Designing a helical minibinder against a YlbF family regulator

The site on this YlbF family regulator from Eubacteriales poses a mixed chemical problem. Its helices present hydrophobic side chains bordered by acids and lysines, so a binder must cover a greasy surface while accommodating a polar rim. The structures and binding outcomes here are all computed predictions, not measurements.

Target, possibly one domain of the protein: MIEEKIWQCVESLKEEDCYQDYLEASHALEQHAELLYEYKHQKEKYLEMKAYEKYQDLSSLRQQVLSLGKEVEALTDYQRYHQAKNALDVRLQALSDLIFDGLVQTNGGGNCAGHCGEI

Starting binder, 84 residues in three helices: NPDPEEQLKFMQRIIERSIDSIREIAKKEGPDSRAGRLLLRLLDLAEEVAEAMEELKKTEGPEEVIRYVMAVARRARRAFRLLR

The two are predicted to dock like this:
Amino acid sequence: MIEEKIWQCVESLKEEDCYQDYLEASHALEQHAELLYEYKHQKEKYLEMKAYEKYQDLSSLRQQVLSLGKEVEALTDYQRYHQAKNALDVRLQALSDLIFDGLVQTNGGGNCAGHCGEI
Amino acid sequence: NPDPEEQLKFMQRIIERSIDSIREIAKKEGPDSRAGRLLLRLLDLAEEVAEAMEELKKTEGPEEVIRYVMAVARRARRAFRLLR
């Protein structure tokens, strides 16, 4: 019933180019798995050590995280992944807005009462 | 604090306008396109929600009908987010 109709929407979303592009970019990113793992690992290490801030010098670790981050961001596959992810996020938000736009206005104000027909 | 009866009427107007909008966009896209098929599935969902709201109003107060719609919205949003 409602659940089946939600699932049908999901299956139709999977057929769209933006989802397929996201999947392809995600798979292309796998060839950089070691760099992405090292970046994630060092970043988590830095954030853990920073959370227990003591009289210790974290500048070397911080610079390593920044250098790895710059290397990741320079990857064409990473840039394509982020572009595809953002496009998918925009699409998902637009679909949610087509049905449920204005329903979240109950506490923040009812200013969009006339906007729902402009989608 | 908004009156639940007025809130329900507002939610019903939103859903009816959404149905109209989705239908118009779907006509432009055509049923054979991927975008058109997706819009037809969204239309089916929106119409099912509107129908369920009308049925629930026969036996439940406005607060219960509002909770139902919000639960459906959360479920759909969660399903869409799992695609990422």

1. The first trial is R41K, in binder helix 2, where the arginine hydrogen-bonds to target Gln8 and lies against Cys9. For predicted binding, the substitution is inconsequential, and Arg41 stays. Lysine reaches both residues without the hydrogen bond, suggesting that the bond contributes little.

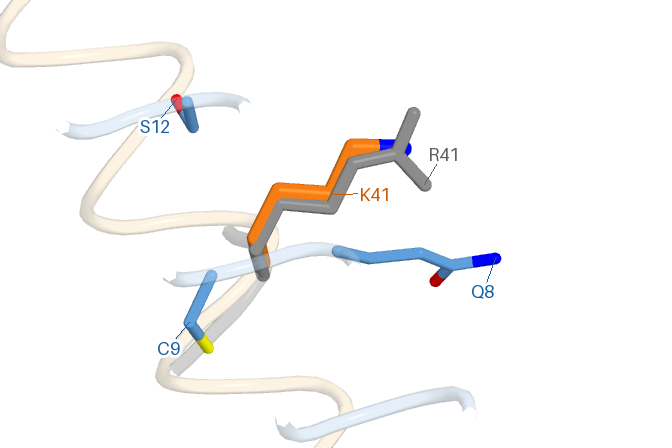
R41K near target Gln8, Cys9 and Ser12, with the old side chain gray, the new one orange and target residues blue. The close-ups each come from a single predicted structure, whose polar contacts are dashed; a bond that most other predictions lack is treated as absent in the text.

2. S18R replaces a helix 1 serine that hydrogen-bonds to the target backbone at Leu98 and Ile99. Introducing it sharply lowers predicted affinity, and it is dropped. The variant cannot be placed reliably on the target; presumably arginine is too long for a spot so close to the backbone.

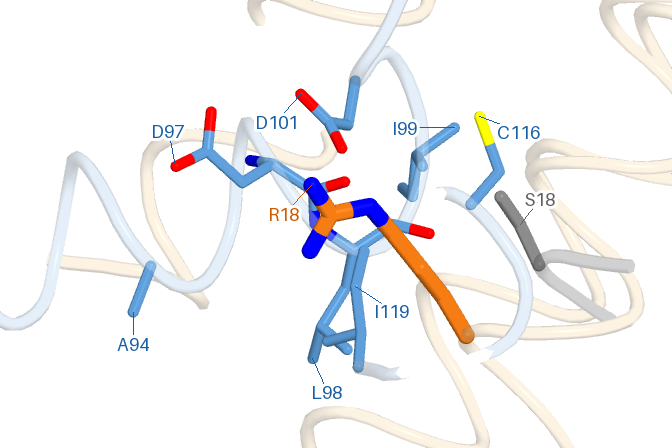
S18R laid onto the earlier pose, near target Asp97, Leu98, Ile99 and Asp101.

3. Q7H changes a helix 1 glutamine resting against Thr106 in a target loop. Computed affinity stays about level with the working design, which keeps Gln7. Histidine finds no consistent partner, while binder Leu42 picks up target Leu98. The glutamine's contact seems dispensable.

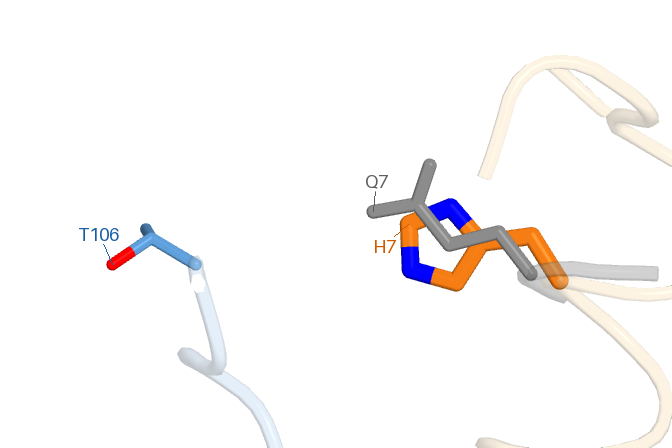
Q7H beside target Thr106.

4. R84D reverses the charge of the binder's last residue, which forms a salt bridge with target Asp89 and touches Leu92, though it also sits near the positive Lys85. The prediction marks this as strongly affinity-reducing, so Arg84 remains. No convincing binding arrangement emerges, probably because the salt bridge gives way to repulsion between acids.

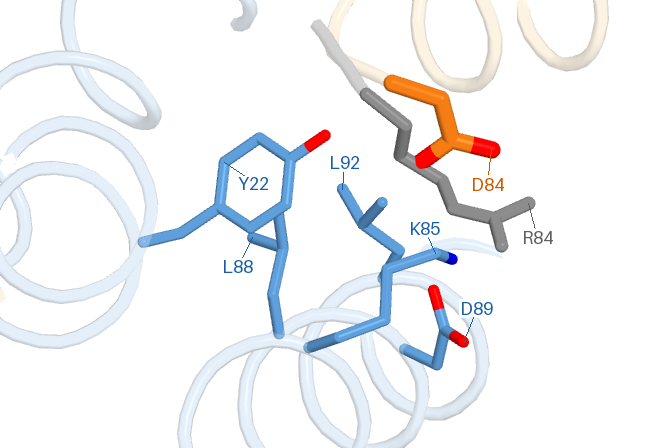
R84D near target Lys85, Asp89 and Leu92.

5. R41Q removes the charge from the arginine that meets target Gln8 and Cys9. The effect on modelled binding is negligible, and the working design is unchanged. Glutamine retains only Cys9, and binder Glu48 gains target Met1. Neither charge nor hydrogen bond appears essential at position 41.

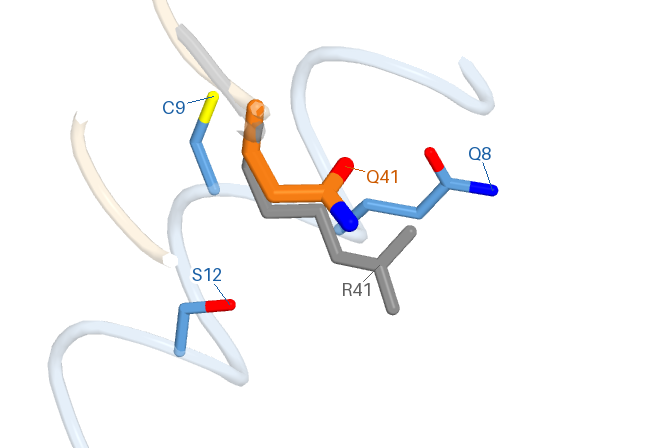
R41Q near target Gln8, Cys9 and Ser12.

6. R84P puts proline in place of the terminal arginine that engages target Asp89 and Leu92. This lowers predicted affinity and is set aside. Proline lies elsewhere, against target Lys14, with a backbone hydrogen bond to Tyr19. Both replacements at 84 forfeit the arginine's contacts, which likely anchor this end of the binder.

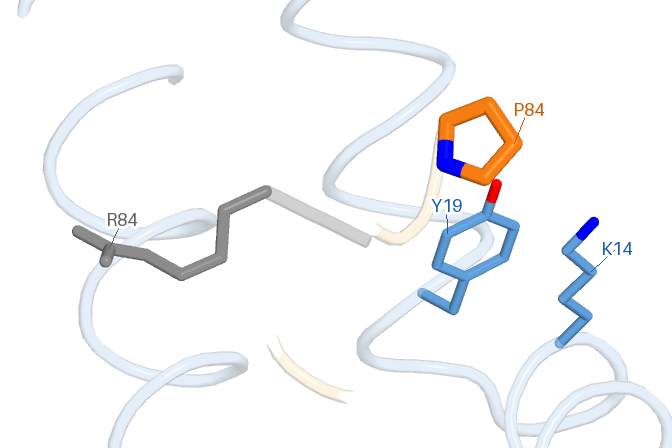
R84P near target Lys14 and Tyr19, with the old binder laid onto the new pose.

7. M70Q exchanges a helix 3 methionine that leans on target Leu103. Computed affinity rises far above that of the working design, and Gln70 is carried forward. Its amide hydrogen-bonds to the target backbone at Leu103 and Val104. Binder Leu42 and Leu45 gain Phe100 and Ala73 gains Leu103, while Met11 loses Leu103 and Leu42 loses Ile99. The amide plausibly satisfies backbone groups exposed at the end of the target helix, which methionine cannot do well.

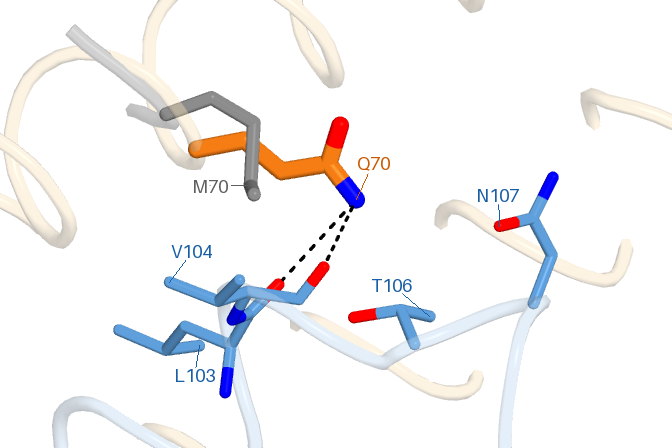
M70Q near target Leu103, Val104, Thr106 and Asn107.

8. A35I enlarges a helix 2 alanine that only grazes target Glu16 and Arg91. The prediction is strongly affinity-reducing, and Ala35 stays. Isoleucine adds just a glancing contact with target Ile119. Binder Leu38 shifts from Cys9 to Glu16, Arg34 loses Glu16, and Met11 regains Leu103. The branched side chain may disturb the seating of helix 2, though these small shifts do not fully explain so large a loss.

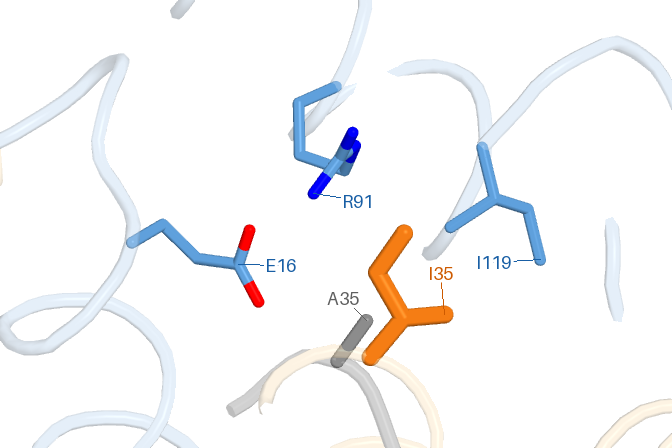
A35I near target Glu16, Arg91 and Ile119.

9. A76G removes a helix 3 methyl group that contacts target Ile6 and Phe100. For predicted binding it is beneficial, and Gly76 joins Gln70 in the working design. Glycine scarcely reaches either residue, but binder Ile25 gains Leu98, and Leu42 and Leu45 gain Ile99, while Ser18 loses its packing with Ile99 and Leu42 with Phe100. Glycine usually costs helix stability, but here the extra room may let neighbouring hydrophobic groups settle better.

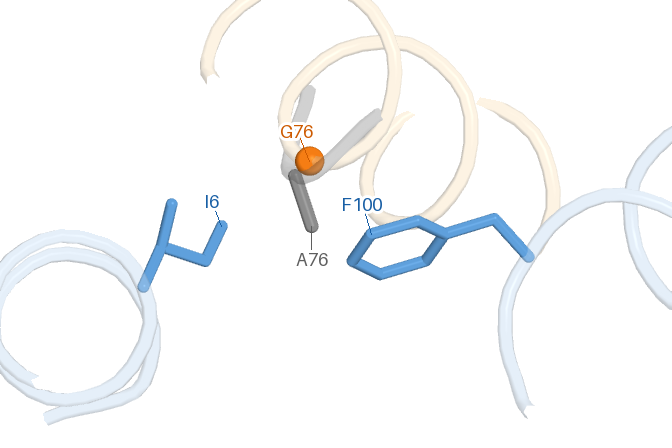
A76G beside target Ile6 and Phe100.

10. I15F makes an aromatic of the helix 1 isoleucine that touches target Leu103. It lowers modelled affinity and is not kept. The ring still meets Leu103, but the surroundings rearrange: among other shifts, binder Met11 moves from Thr106 to Leu103, Ile14 loses Leu103 and Leu38 loses Cys9. Phenylalanine is probably too bulky for this space.

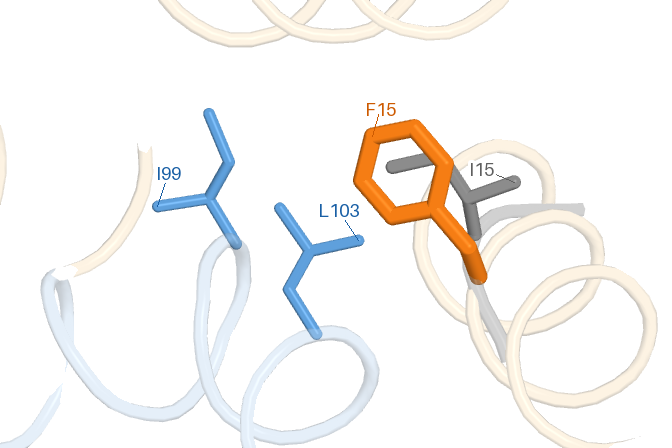
I15F near target Ile99 and Leu103.

11. L38H alters a helix 2 leucine nestled among target Cys9, Ser12, Leu13 and Leu95. Predicted affinity sinks below that of the working design, so Leu38 remains. Histidine hydrogen-bonds to Ser12 but gives up Cys9, and binder Arg41 loses its bond to the Gln8 backbone. The new bond apparently cannot repay putting a polar ring in a largely hydrophobic pocket.

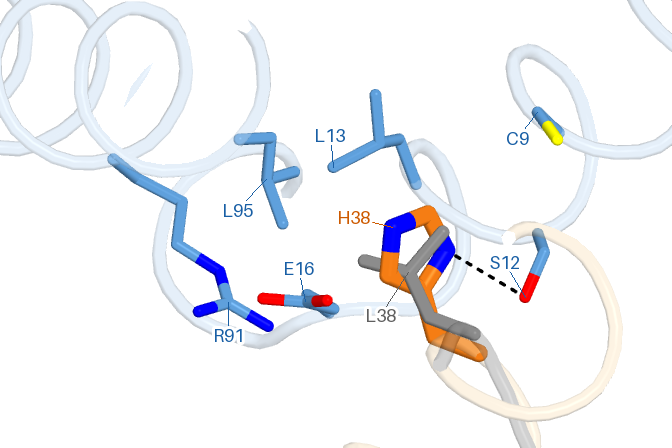
L38H among target Cys9, Ser12, Leu13 and Leu95.

12. R34L replaces the helix 2 arginine that forms a salt bridge with target Asp17. It is predicted to be affinity-neutral, and Arg34 stays. Leucine rests against target Glu15 instead. The bridge may be worth little because water competes for charges at the rim.

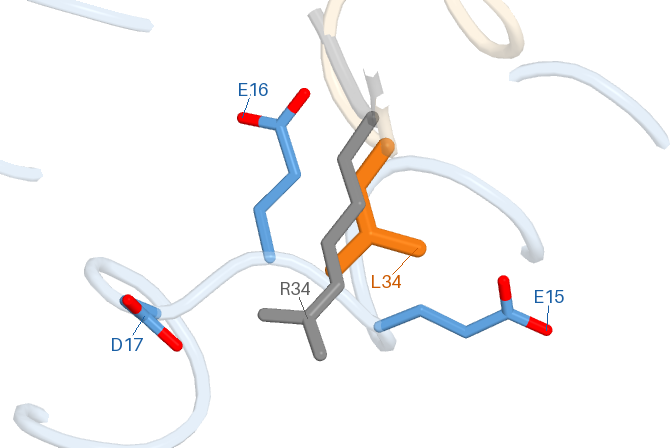
R34L near target Glu15, Glu16 and Asp17.

13. A46M lengthens a helix 2 alanine in contact with target Ile99. For computed binding it is harmful, and it is discarded. Methionine still touches Ile99, and binder Gln7 gains a hydrogen bond to the Asn107 backbone, but Ile25 and Leu42 lose Leu98 and Leu45 loses Ile99. The longer side chain seems to wedge apart surfaces that already fit.

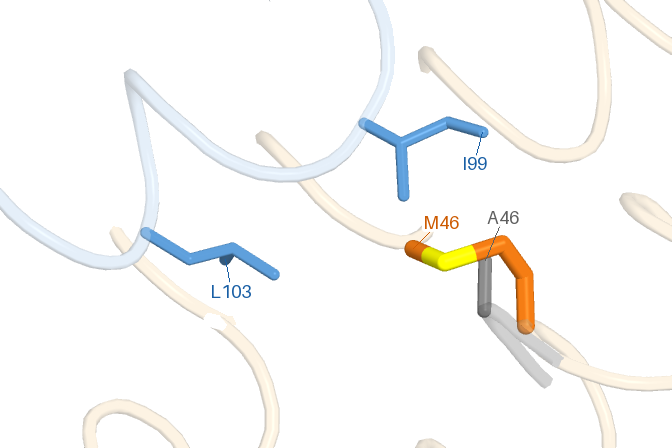
A46M near target Ile99 and Leu103.

14. E63R reverses a helix 3 charge that has no regular partner on the target. Predicted affinity holds about steady, and Glu63 is retained. Arginine finds no partner either, so the position is probably too remote to matter.

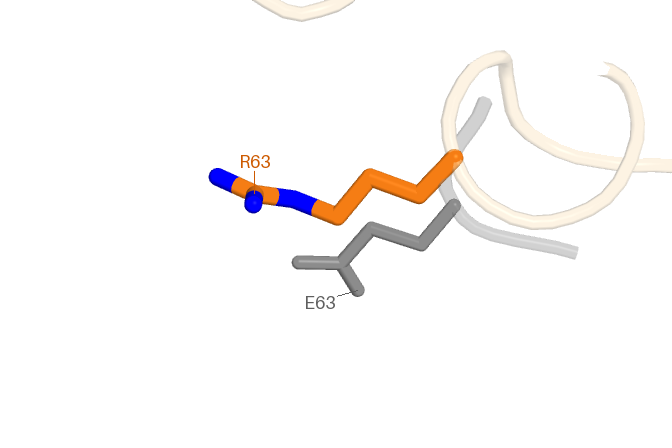
E63R, with no target residue close enough to be drawn.

15. R34N shortens the arginine paired with target Asp17 to a neutral amide. Modelled affinity stays about level, leaving the working design as it is. Asparagine hydrogen-bonds to the backbone of target Glu15 and touches Glu16. As with leucine, other contacts appear sufficient without the salt bridge.

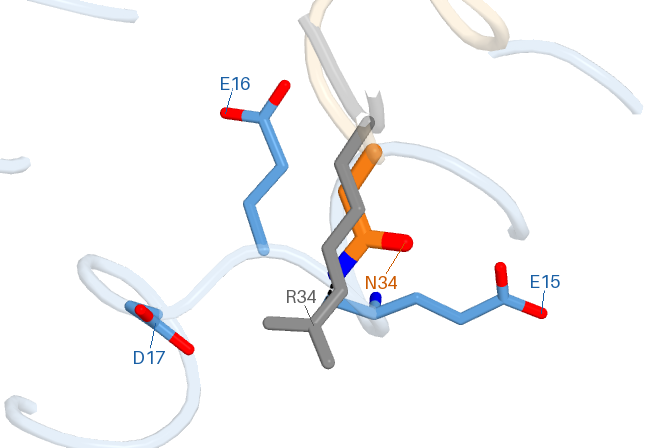
R34N near target Glu15, Glu16 and Asp17.

16. I15L swaps the isoleucine against target Leu103 for its isomer. The prediction is affinity-neutral, and Ile15 stays. Leucine keeps the contact; set beside phenylalanine, this suggests that size matters more here than branching.

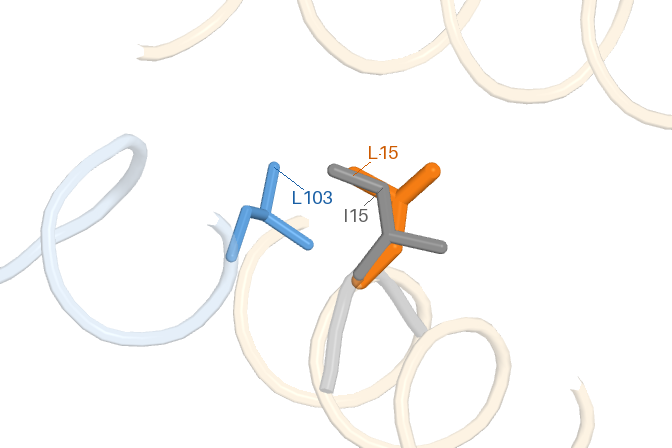
I15L beside target Leu103.

The best design overall carries M70Q and A76G. Its interface is modelled with confidence, and it is predicted to bind far better than the start.

Final binder: NPDPEEQLKFMQRIIERSIDSIREIAKKEGPDSRAGRLLLRLLDLAEEVAEAMEELKKTEGPEEVIRYVQAVARRGRRAFRLLR

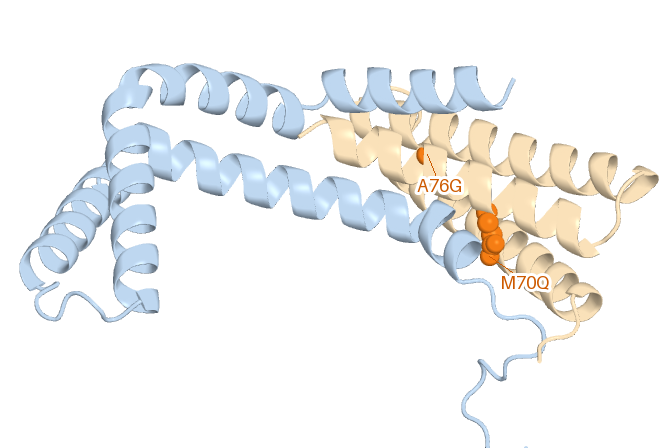
The final complex, with the target pale blue, the binder pale orange and the side chains that differ from the start as orange spheres.

For this target, the predictions favor a close hydrophobic fit with well-placed polar anchors. Binder Leu38, Leu42, Leu45, Phe80 and Leu83 together cover target Ile6, Cys9, Val10, Leu13, Leu95, Leu98, Ile99 and Phe100, though of these binder residues only Leu38 was varied. Isoleucine or leucine at 15 suits target Leu103. The preferred polar residues are glutamine at 70, bonding to the backbone at Val104, serine at 18, bonding to the backbone at Leu98, and arginine at 84, paired with Asp89. Small residues fare best at 35, 46 and 76, with glycine preferred at 76. Positions 7, 34, 41 and 63 tolerate the replacements tried. The predictions argue against added bulk at 15, 18, 35 or 46, a polar ring at 38, and an acid or proline at 84.